# Nanobody variants against the mRNA interferase HigB

The target was the bacterial mRNA interferase HigB.

Target sequence: MKVHLIKKQSIEDYVVKNARARASFEIWLSILKRADWNEPSEIVSTFNKADIIGKGTNRVVFNIAGNNYRMICKYHFGATRVHLFIQWIGTHAEYTKLCNEGKQFDINNY

Starting nanobody, numbered sequentially along the chain: QWQLVESGGGLVQAGGSLRLSCTASGFTFSTYDMGWYRQTAGNEREWVALILDDGLIAAADSVKGRFTISRDNAKNTVYLQMNSLKPEDTAVYYCTASQYRGDDGYYVYWGQGTPVTVSS

Predicted starting complex, target first:
């Protein structure tokens, strides 16, 4: 199934304020555009450093530009599309802080 | 035994409105992602709208700004408010409930469908 990203604008809003991230997010977007997923494990097959964070939250964390940026998404496997909802974007250090507070499972900035 | 029952379909003039309802039973409604699909004769089912268990929503480009999905967990009901209807919206509309069950995989429940006809 093809992937429907909700919303690409959230990435644009982030990279306007964090210009060094733009090229890496564009690479991530180009890979996502070609993705064809039928189950959550295939997310990691496409993005092998992605981390499905469990607890029944349907959340995955993408590494962007190596260890520089993290993006939390919530996924839904529909009958015809995979829907991918952007929940949070930040630096690796900001992600570590979220995890120390246990917030990676439910934060939603978008 | 689970159940999804759609209602609110019918005949409406172009430019009119309908509200579809889908009432669920036999599973914990609040933990399921709910959706609407539609199908015209001879075609595959087309995704229309989705509302996740936490209230996140998405809609197909063809219905954005015209259709609104919502849910009432106290009534185990998902709604599709359809405004500014066009003849192209004529289809059978199906409610879905879905949940990822880890090792058991991904579950999708389908309703029987409710027909909608939009006349010009």
């Amino acid at each position: 199934m093809k992937v429907h990203l909700i919303k690409k604008q959230s990435i644009e809003d982030y990279v306007v304020k964090n210009a060094r991230a733009r090229a890496s997010f564009e690479i991530w977007l180009s890979i996502l555009k070609r993705a064809d997923w039928n189950e959550p494990s295939e997310i990691v097959s496409t993005f092998n450093k992605a981390d499905i964070i469990g607890k029944g939250t349907n959340r995955v964390v993408f590494n962007i530009a190596g260890n520089n940026y993290r993006m939390i998404c919530k996924y839904h496997f529909g009958a015809t599309r995979v829907h991918l909802f952007i929940q949070w974007i930040g630096t690796h250090a900001e992600y570590t802080k979220l995890c120390n507070e246990g917030k990676q499972f439910d934060i939603n900035n978008y | 035994q689970w159940q999804l029952v759609e209602s609110g379909g019918g005949l409406v003039q172009a430019g009119g409105s309908l509200r579809l309802s889908c009432t669920a039973s036999g599973f914990t409604f609040s933990t399921y992602d709910m959706g609407w699909y539609r199908q015209t004769a001879g075609n595959e089912r087309e995704w229309v709208a989705l509302i996740l268990d936490d209230g996140l929503i998405a809609a197909a480009d063809s219905v954005k700004g015209r259709f609104t999905i919502s849910r009432d967990n106290a009534k185990n009901t998902v709604y599709l408010q359809m405004n500014s209807l066009k003849p192209e919206d004529t289809a059978v509309y199906y409610c879905t409930a879905s949940q990822y069950r880890g090792d058991d995989g991904y579950y999708v429940y389908w309703g029987q469908g409710t027909p909608v006809t939009v006349s010009s």

Structures and outcomes alike came from computed predictions of the interface, with nothing measured in a laboratory.

## D33S

Predicted affinity went up with D33S, in the binder's CDR1. Both the old aspartate and the new serine rested against target His76, while binder Tyr106 gained a hydrogen bond to the backbone of target Gly78. A smaller, neutral side chain may have been easier to bury beside the histidine ring. This mutant became the working design.

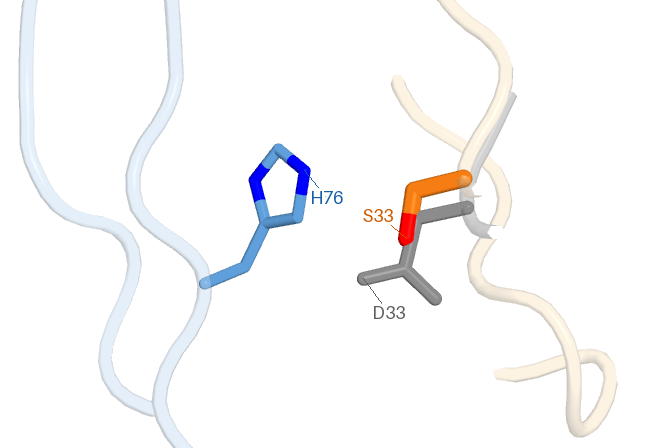
D33S beside target His76, with the old side chain in gray, the new one in orange and the target in blue. The close-ups each come from a single predicted structure, whose polar contacts are dashed; the text goes by what most predictions agree on, which may be fewer bonds.

## D54T

Scoring D54T, in CDR2, suggested far poorer binding to the target. Binder Asp54 had formed a salt bridge with target Lys74, which neutral threonine could not reproduce. The mutant could not be placed reliably on HigB, so the missing charge pair was a likely cause rather than a demonstrated one. Aspartate was retained.

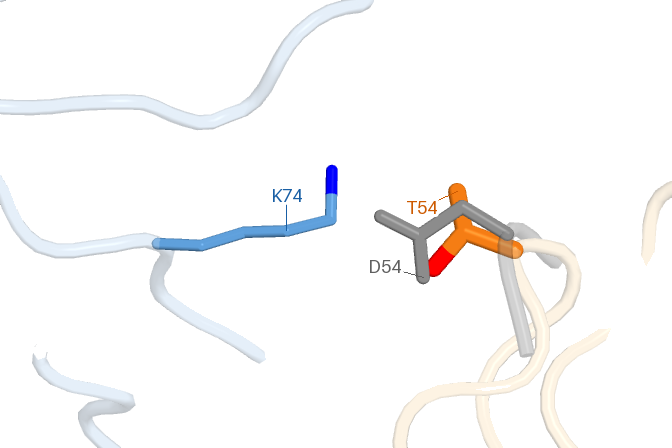
D54T shown with target Lys74.

## L56G

Versus the working design, the CDR2 mutant L56G was predicted to bind far worse, and it was discarded. Binder Leu56 had lain against target Phe85, whereas glycine yielded no dependable complex. Removing the side chain probably uncovered part of the aromatic ring and may also have loosened the loop.

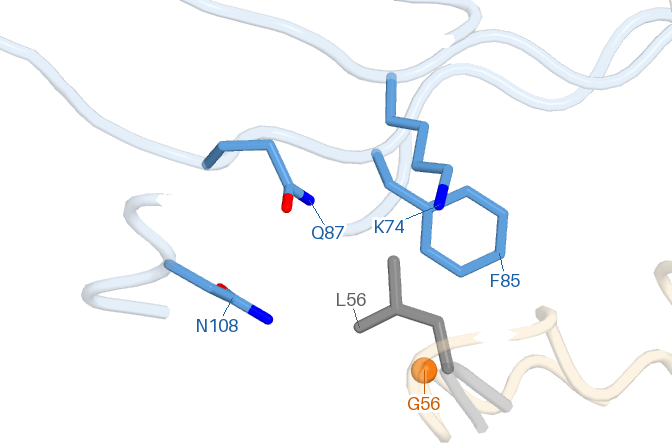
L56G among target Lys74, Phe85, Gln87 and Asn108.

## Y100R

Predicted affinity stayed about the same with Y100R, in CDR3. Binder Tyr100 had packed against target Pro40, and arginine instead made a hydrogen bond to target Asn58. Binder Tyr106 also gained a hydrogen bond to that asparagine and contact with target His76, but lost its packing and backbone bond at target Gly78. Meanwhile, binder Asp104 came close to the like charge of target Glu39. Gains and losses apparently cancelled, and the edit was not kept.

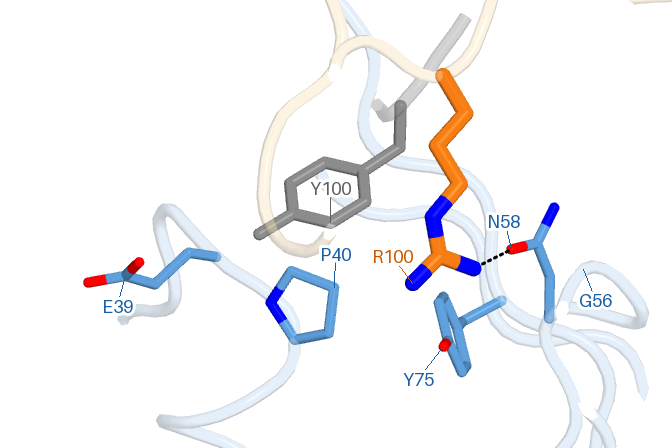
Y100R with target Glu39, Pro40, Gly56, Asn58 and Tyr75.

## L50M

Modelling L50M, in CDR2, suggested much poorer binding. Binder Leu50 had nestled against target His76, His83 and Phe85, and the mutant had no well-defined binding position. Methionine is also hydrophobic, but it is unbranched and more flexible, so this cluster of rings seemed to require a particular shape as well as a nonpolar partner. Leucine stayed.

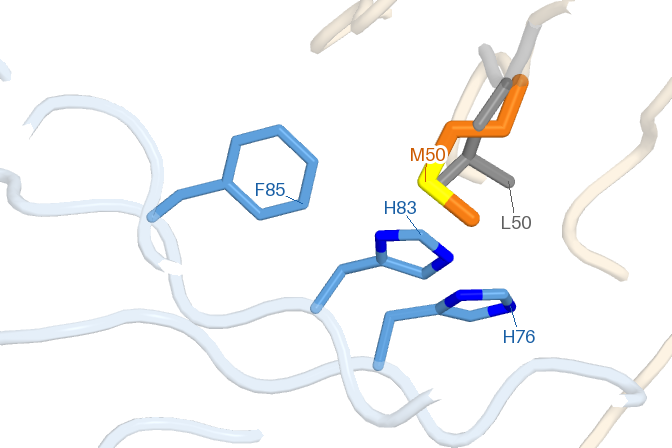
L50M beside target His76, His83 and Phe85.

## A58Y

Compared with the working design, the CDR2 mutant A58Y was expected to bind far worse. The methyl group of binder Ala58 had touched target Ile6 and Phe85. No trustworthy arrangement emerged with tyrosine, plausibly because its ring could not fit where the two surfaces already met. The edit was dropped.

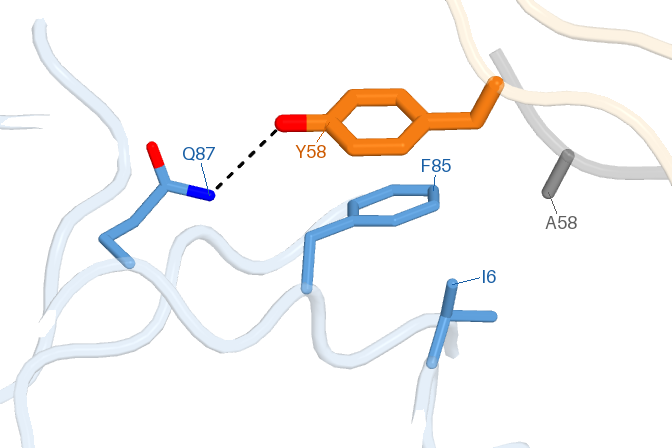
A58Y with target Ile6, Phe85 and Gln87.

## S98G

Predicted affinity fell sharply with S98G, in CDR3. Binder Ser98 had made a hydrogen bond to target His76, while glycine kept no persistent contact with HigB. The bond from binder Tyr106 to the backbone of target Gly78 also disappeared. A polar side chain here may therefore have both engaged the histidine and steadied the loop. The working design kept its serine.

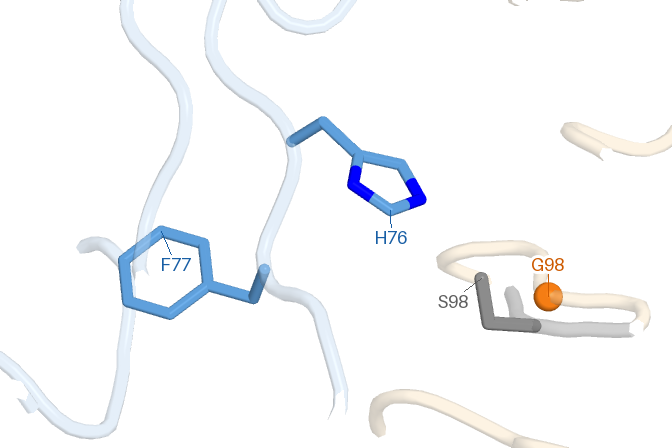
S98G beside target His76 and Phe77.

## S33E

Scoring the CDR1 edit S33E suggested far poorer binding, and it was set aside. Binder Ser33 had sat against target His76, but the glutamate mutant gave no reliable complex. The edit restored the starting negative charge on a longer side chain, which probably crowded the site and was costly to strip of water.

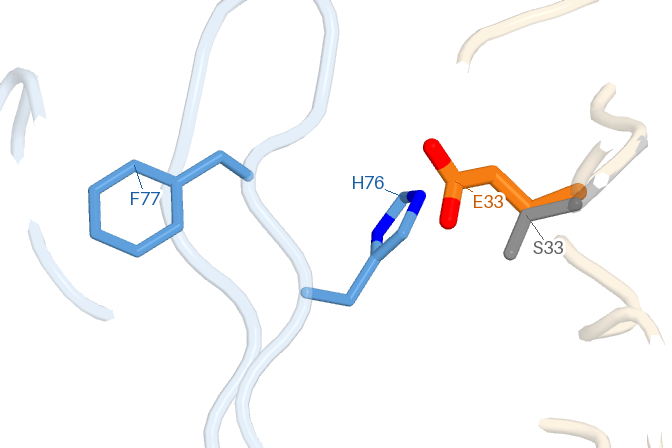
S33E with target His76 and Phe77.

## D53H

Versus the working design, D53H in CDR2 was predicted to bind far worse. Binder Asp53 had shared target Lys74 with its neighbour Asp54, each forming a salt bridge. Histidine, bulkier and mostly neutral, left the binding position uncertain and was not adopted. Together with D54T, this suggested that neither carboxylate could readily cover for the other in this design.

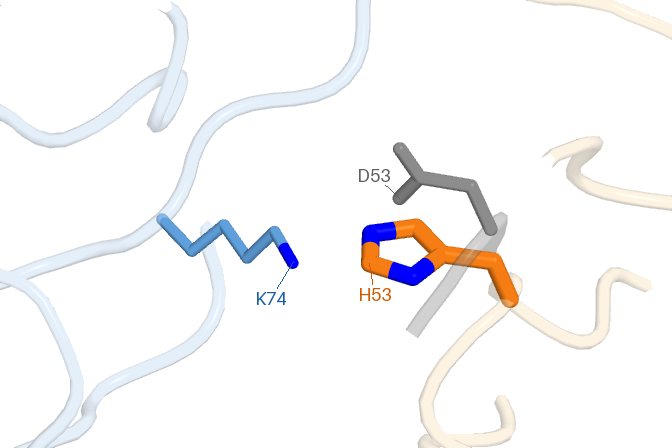
D53H shown with target Lys74.

## S33T

Predicted affinity went down with S33T, in CDR1. Threonine still touched target His76, as serine had, but binder Leu50 lost its contact with that ring. The added methyl group may have disturbed the close fit around the histidine even though the hydroxyl was preserved. Serine remained.

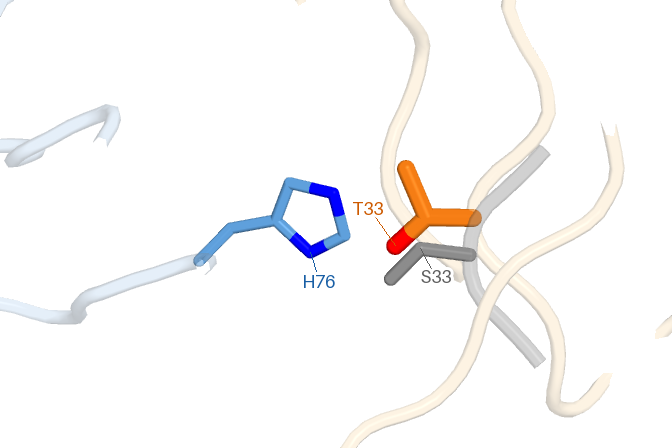
S33T beside target His76.

## F29I

Modelling F29I, also in CDR1, suggested poorer binding. Neither phenylalanine nor isoleucine made lasting contact with HigB, yet binder Tyr106 lost its packing and backbone hydrogen bond at target Gly78. Direct contacts at position 29 did not explain the result, although altered support for the binder's loops was possible. The edit was not carried forward.

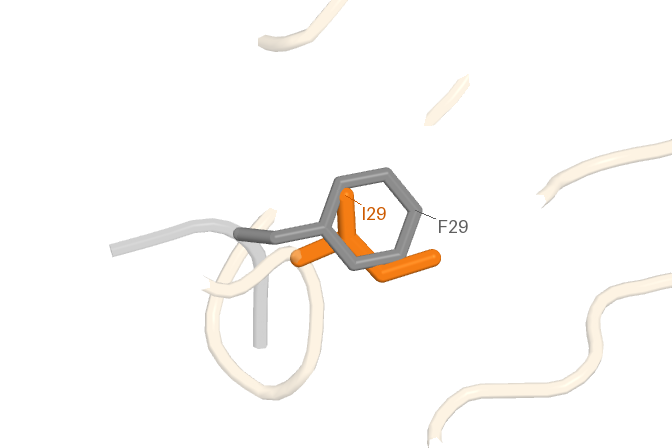
F29I, with no target residue near enough to be drawn.

## S33L

Against the working design, the CDR1 mutant S33L was expected to bind far worse, and it was discarded. Serine's contact with target His76 gave way to a complex that could not be modelled with confidence. Since leucine carries no charge, size offered the simplest common explanation at this position: aspartate, glutamate, threonine and leucine were all larger than serine, and all fared worse.

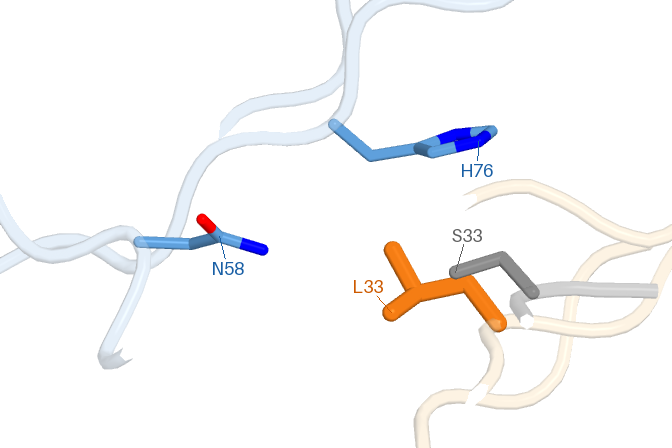
S33L with target Asn58 and His76.

## L56F

Predicted affinity dropped steeply with L56F, in CDR2. Binder Leu56 had packed against target Phe85, and although two phenyl rings can associate well, the mutant found no convincing placement. The broad, rigid ring perhaps fitted poorly in the space that leucine occupied. Leucine was kept, having outperformed both a smaller and a larger residue.

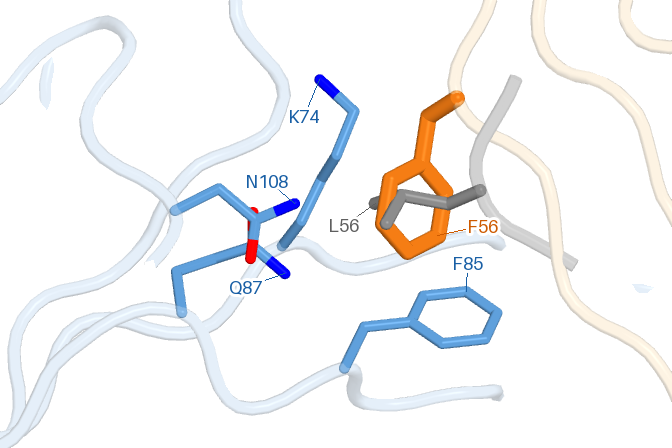
L56F among target Lys74, Phe85, Gln87 and Asn108.

## D54F

Scoring D54F, in CDR2, suggested much poorer binding. The edit removed the carboxylate that had paired binder Asp54 with target Lys74, and the resulting complex was too uncertain to interpret. A small polar residue and a large nonpolar one had now fared similarly, pointing to the lost charge as the shared cause. Aspartate stayed.

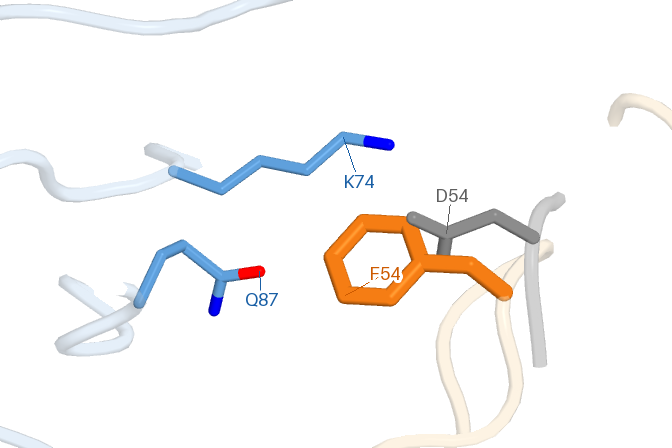
D54F with target Lys74 and Gln87.

## Y106L

Versus the working design, the CDR3 mutant Y106L was predicted to bind far better. Binder Tyr106 had lain against target Phe77 and Gly78 and made hydrogen bonds to their backbone, whereas leucine kept only the packing with Phe77. Elsewhere, binder Tyr100 gained contact with target Phe77, and binder Val108 with target Ala79. The binder's framework Tyr37 exchanged a hydrogen bond to the backbone of target Ala79 for one to target Thr80.

The smaller side chain may have let its neighbours settle around this stretch of HigB. Hydrogen bonds largely replace bonds to water, so improved nonpolar packing could have outweighed their loss. The working design now carried D33S+Y106L.

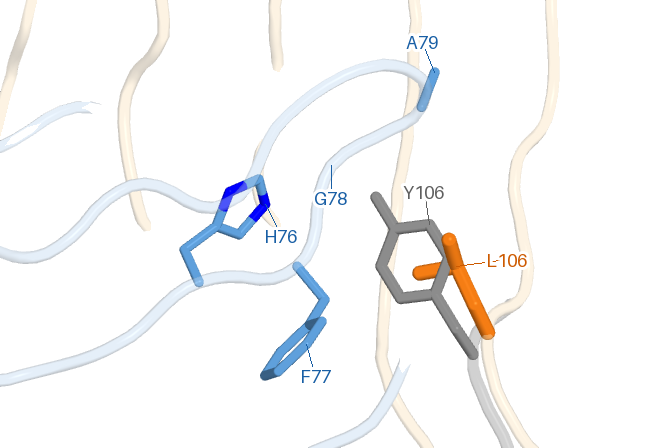
Y106L alongside target His76, Phe77, Gly78 and Ala79.

## A59N

Predicted affinity was essentially unchanged by A59N, in CDR2. Binder Ala59 had only grazed target His4, and asparagine made no sustained contact. This peripheral position seemed to contribute little with either residue, and alanine was left in place.

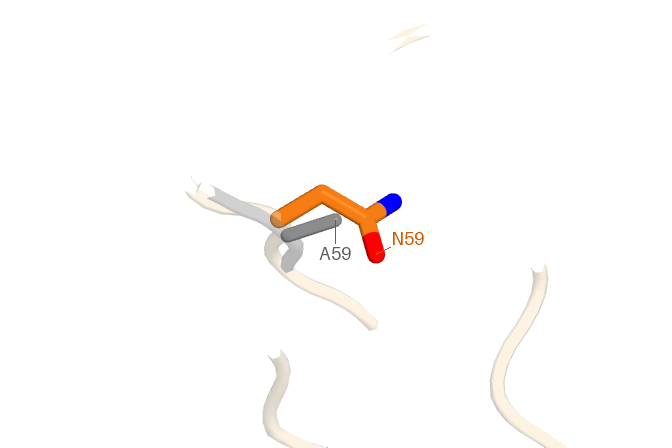
A59N, with no target residue close enough to be shown.

## L56D

Modelling L56D, in CDR2, suggested poorer binding. In the working design, binder Leu56 had rested against target Lys74 and Phe85. Aspartate still touched the ring, formed a salt bridge with the lysine and made a hydrogen bond to target Asn108, but binder Asp53 lost its own bridge to that lysine. The new carboxylate thus appeared to displace an existing partner while giving the ring a less suitable neighbour. The edit was dropped.

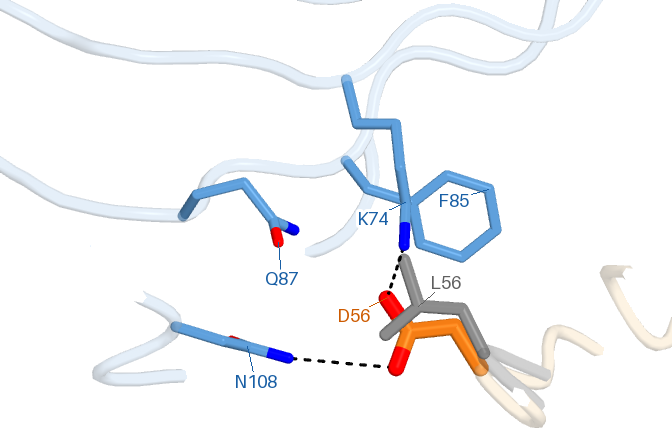
L56D among target Lys74, Phe85, Gln87 and Asn108.

## S98E

Compared with the working design, the CDR3 mutant S98E was predicted to bind better. Glutamate preserved the hydrogen bond that binder Ser98 had made to target His76, packed against target His76 and Gly78, and added a hydrogen bond to the backbone of target Ala79. Binder Leu106 also gained contact with target Gly78. The longer side chain probably helped by spanning the gap between the target's strand and the adjoining loop. The edit was kept.

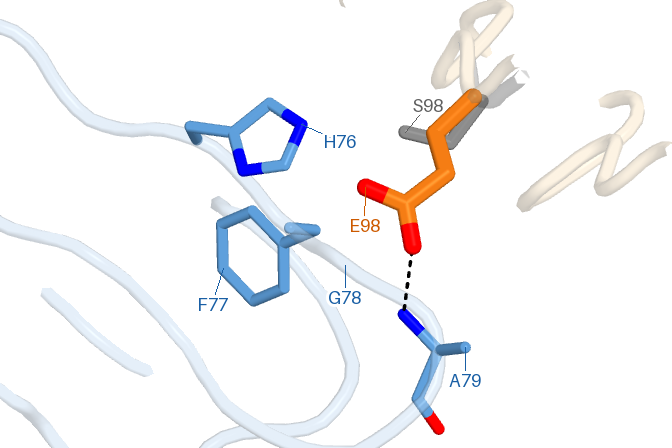
S98E alongside target His76, Phe77, Gly78 and Ala79.

## D33S+S98E+Y106L

The best design of the series combined D33S+S98E+Y106L. It was predicted to bind far better than the starting nanobody, and its interface was modelled with confidence.

Final sequence: QWQLVESGGGLVQAGGSLRLSCTASGFTFSTYSMGWYRQTAGNEREWVALILDDGLIAAADSVKGRFTISRDNAKNTVYLQMNSLKPEDTAVYYCTAEQYRGDDGLYVYWGQGTPVTVSS

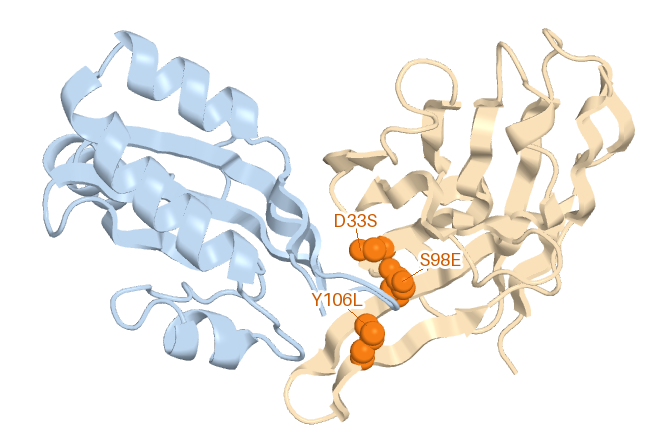
The whole final complex, with HigB in pale blue, the nanobody in pale orange and the side chains that differ from the start as orange spheres.

## What HigB wanted from a binder

Along the target's strands, the predictions favored charge pairing beside closely fitted nonpolar side chains. Binder Asp53 and Asp54 paired with target Lys74, while binder Leu50, Leu52, Leu56 and Ala58 gathered around target Phe85. Target His76 was best served by a small serine at binder position 33 and a hydrogen-bonding partner at 98, where glutamate also reached the loop backbone.

Around target Phe77 to Ala79, the predictions favored leucine over tyrosine at binder position 106, accompanied by packing from binder Tyr100 and Val108. The binder's framework residues Tyr37, Trp47 and Trp110 completed the interface, although they, like Leu52, were never varied.

The changes to avoid in the binder, on these predictions, were added bulk at 33 or 58, loss of the acid at 53 or 54, methionine at 50, glycine at 56 or 98, and phenylalanine or aspartate at 56. They also favored keeping Phe29 over isoleucine, even though it lay outside the contact surface.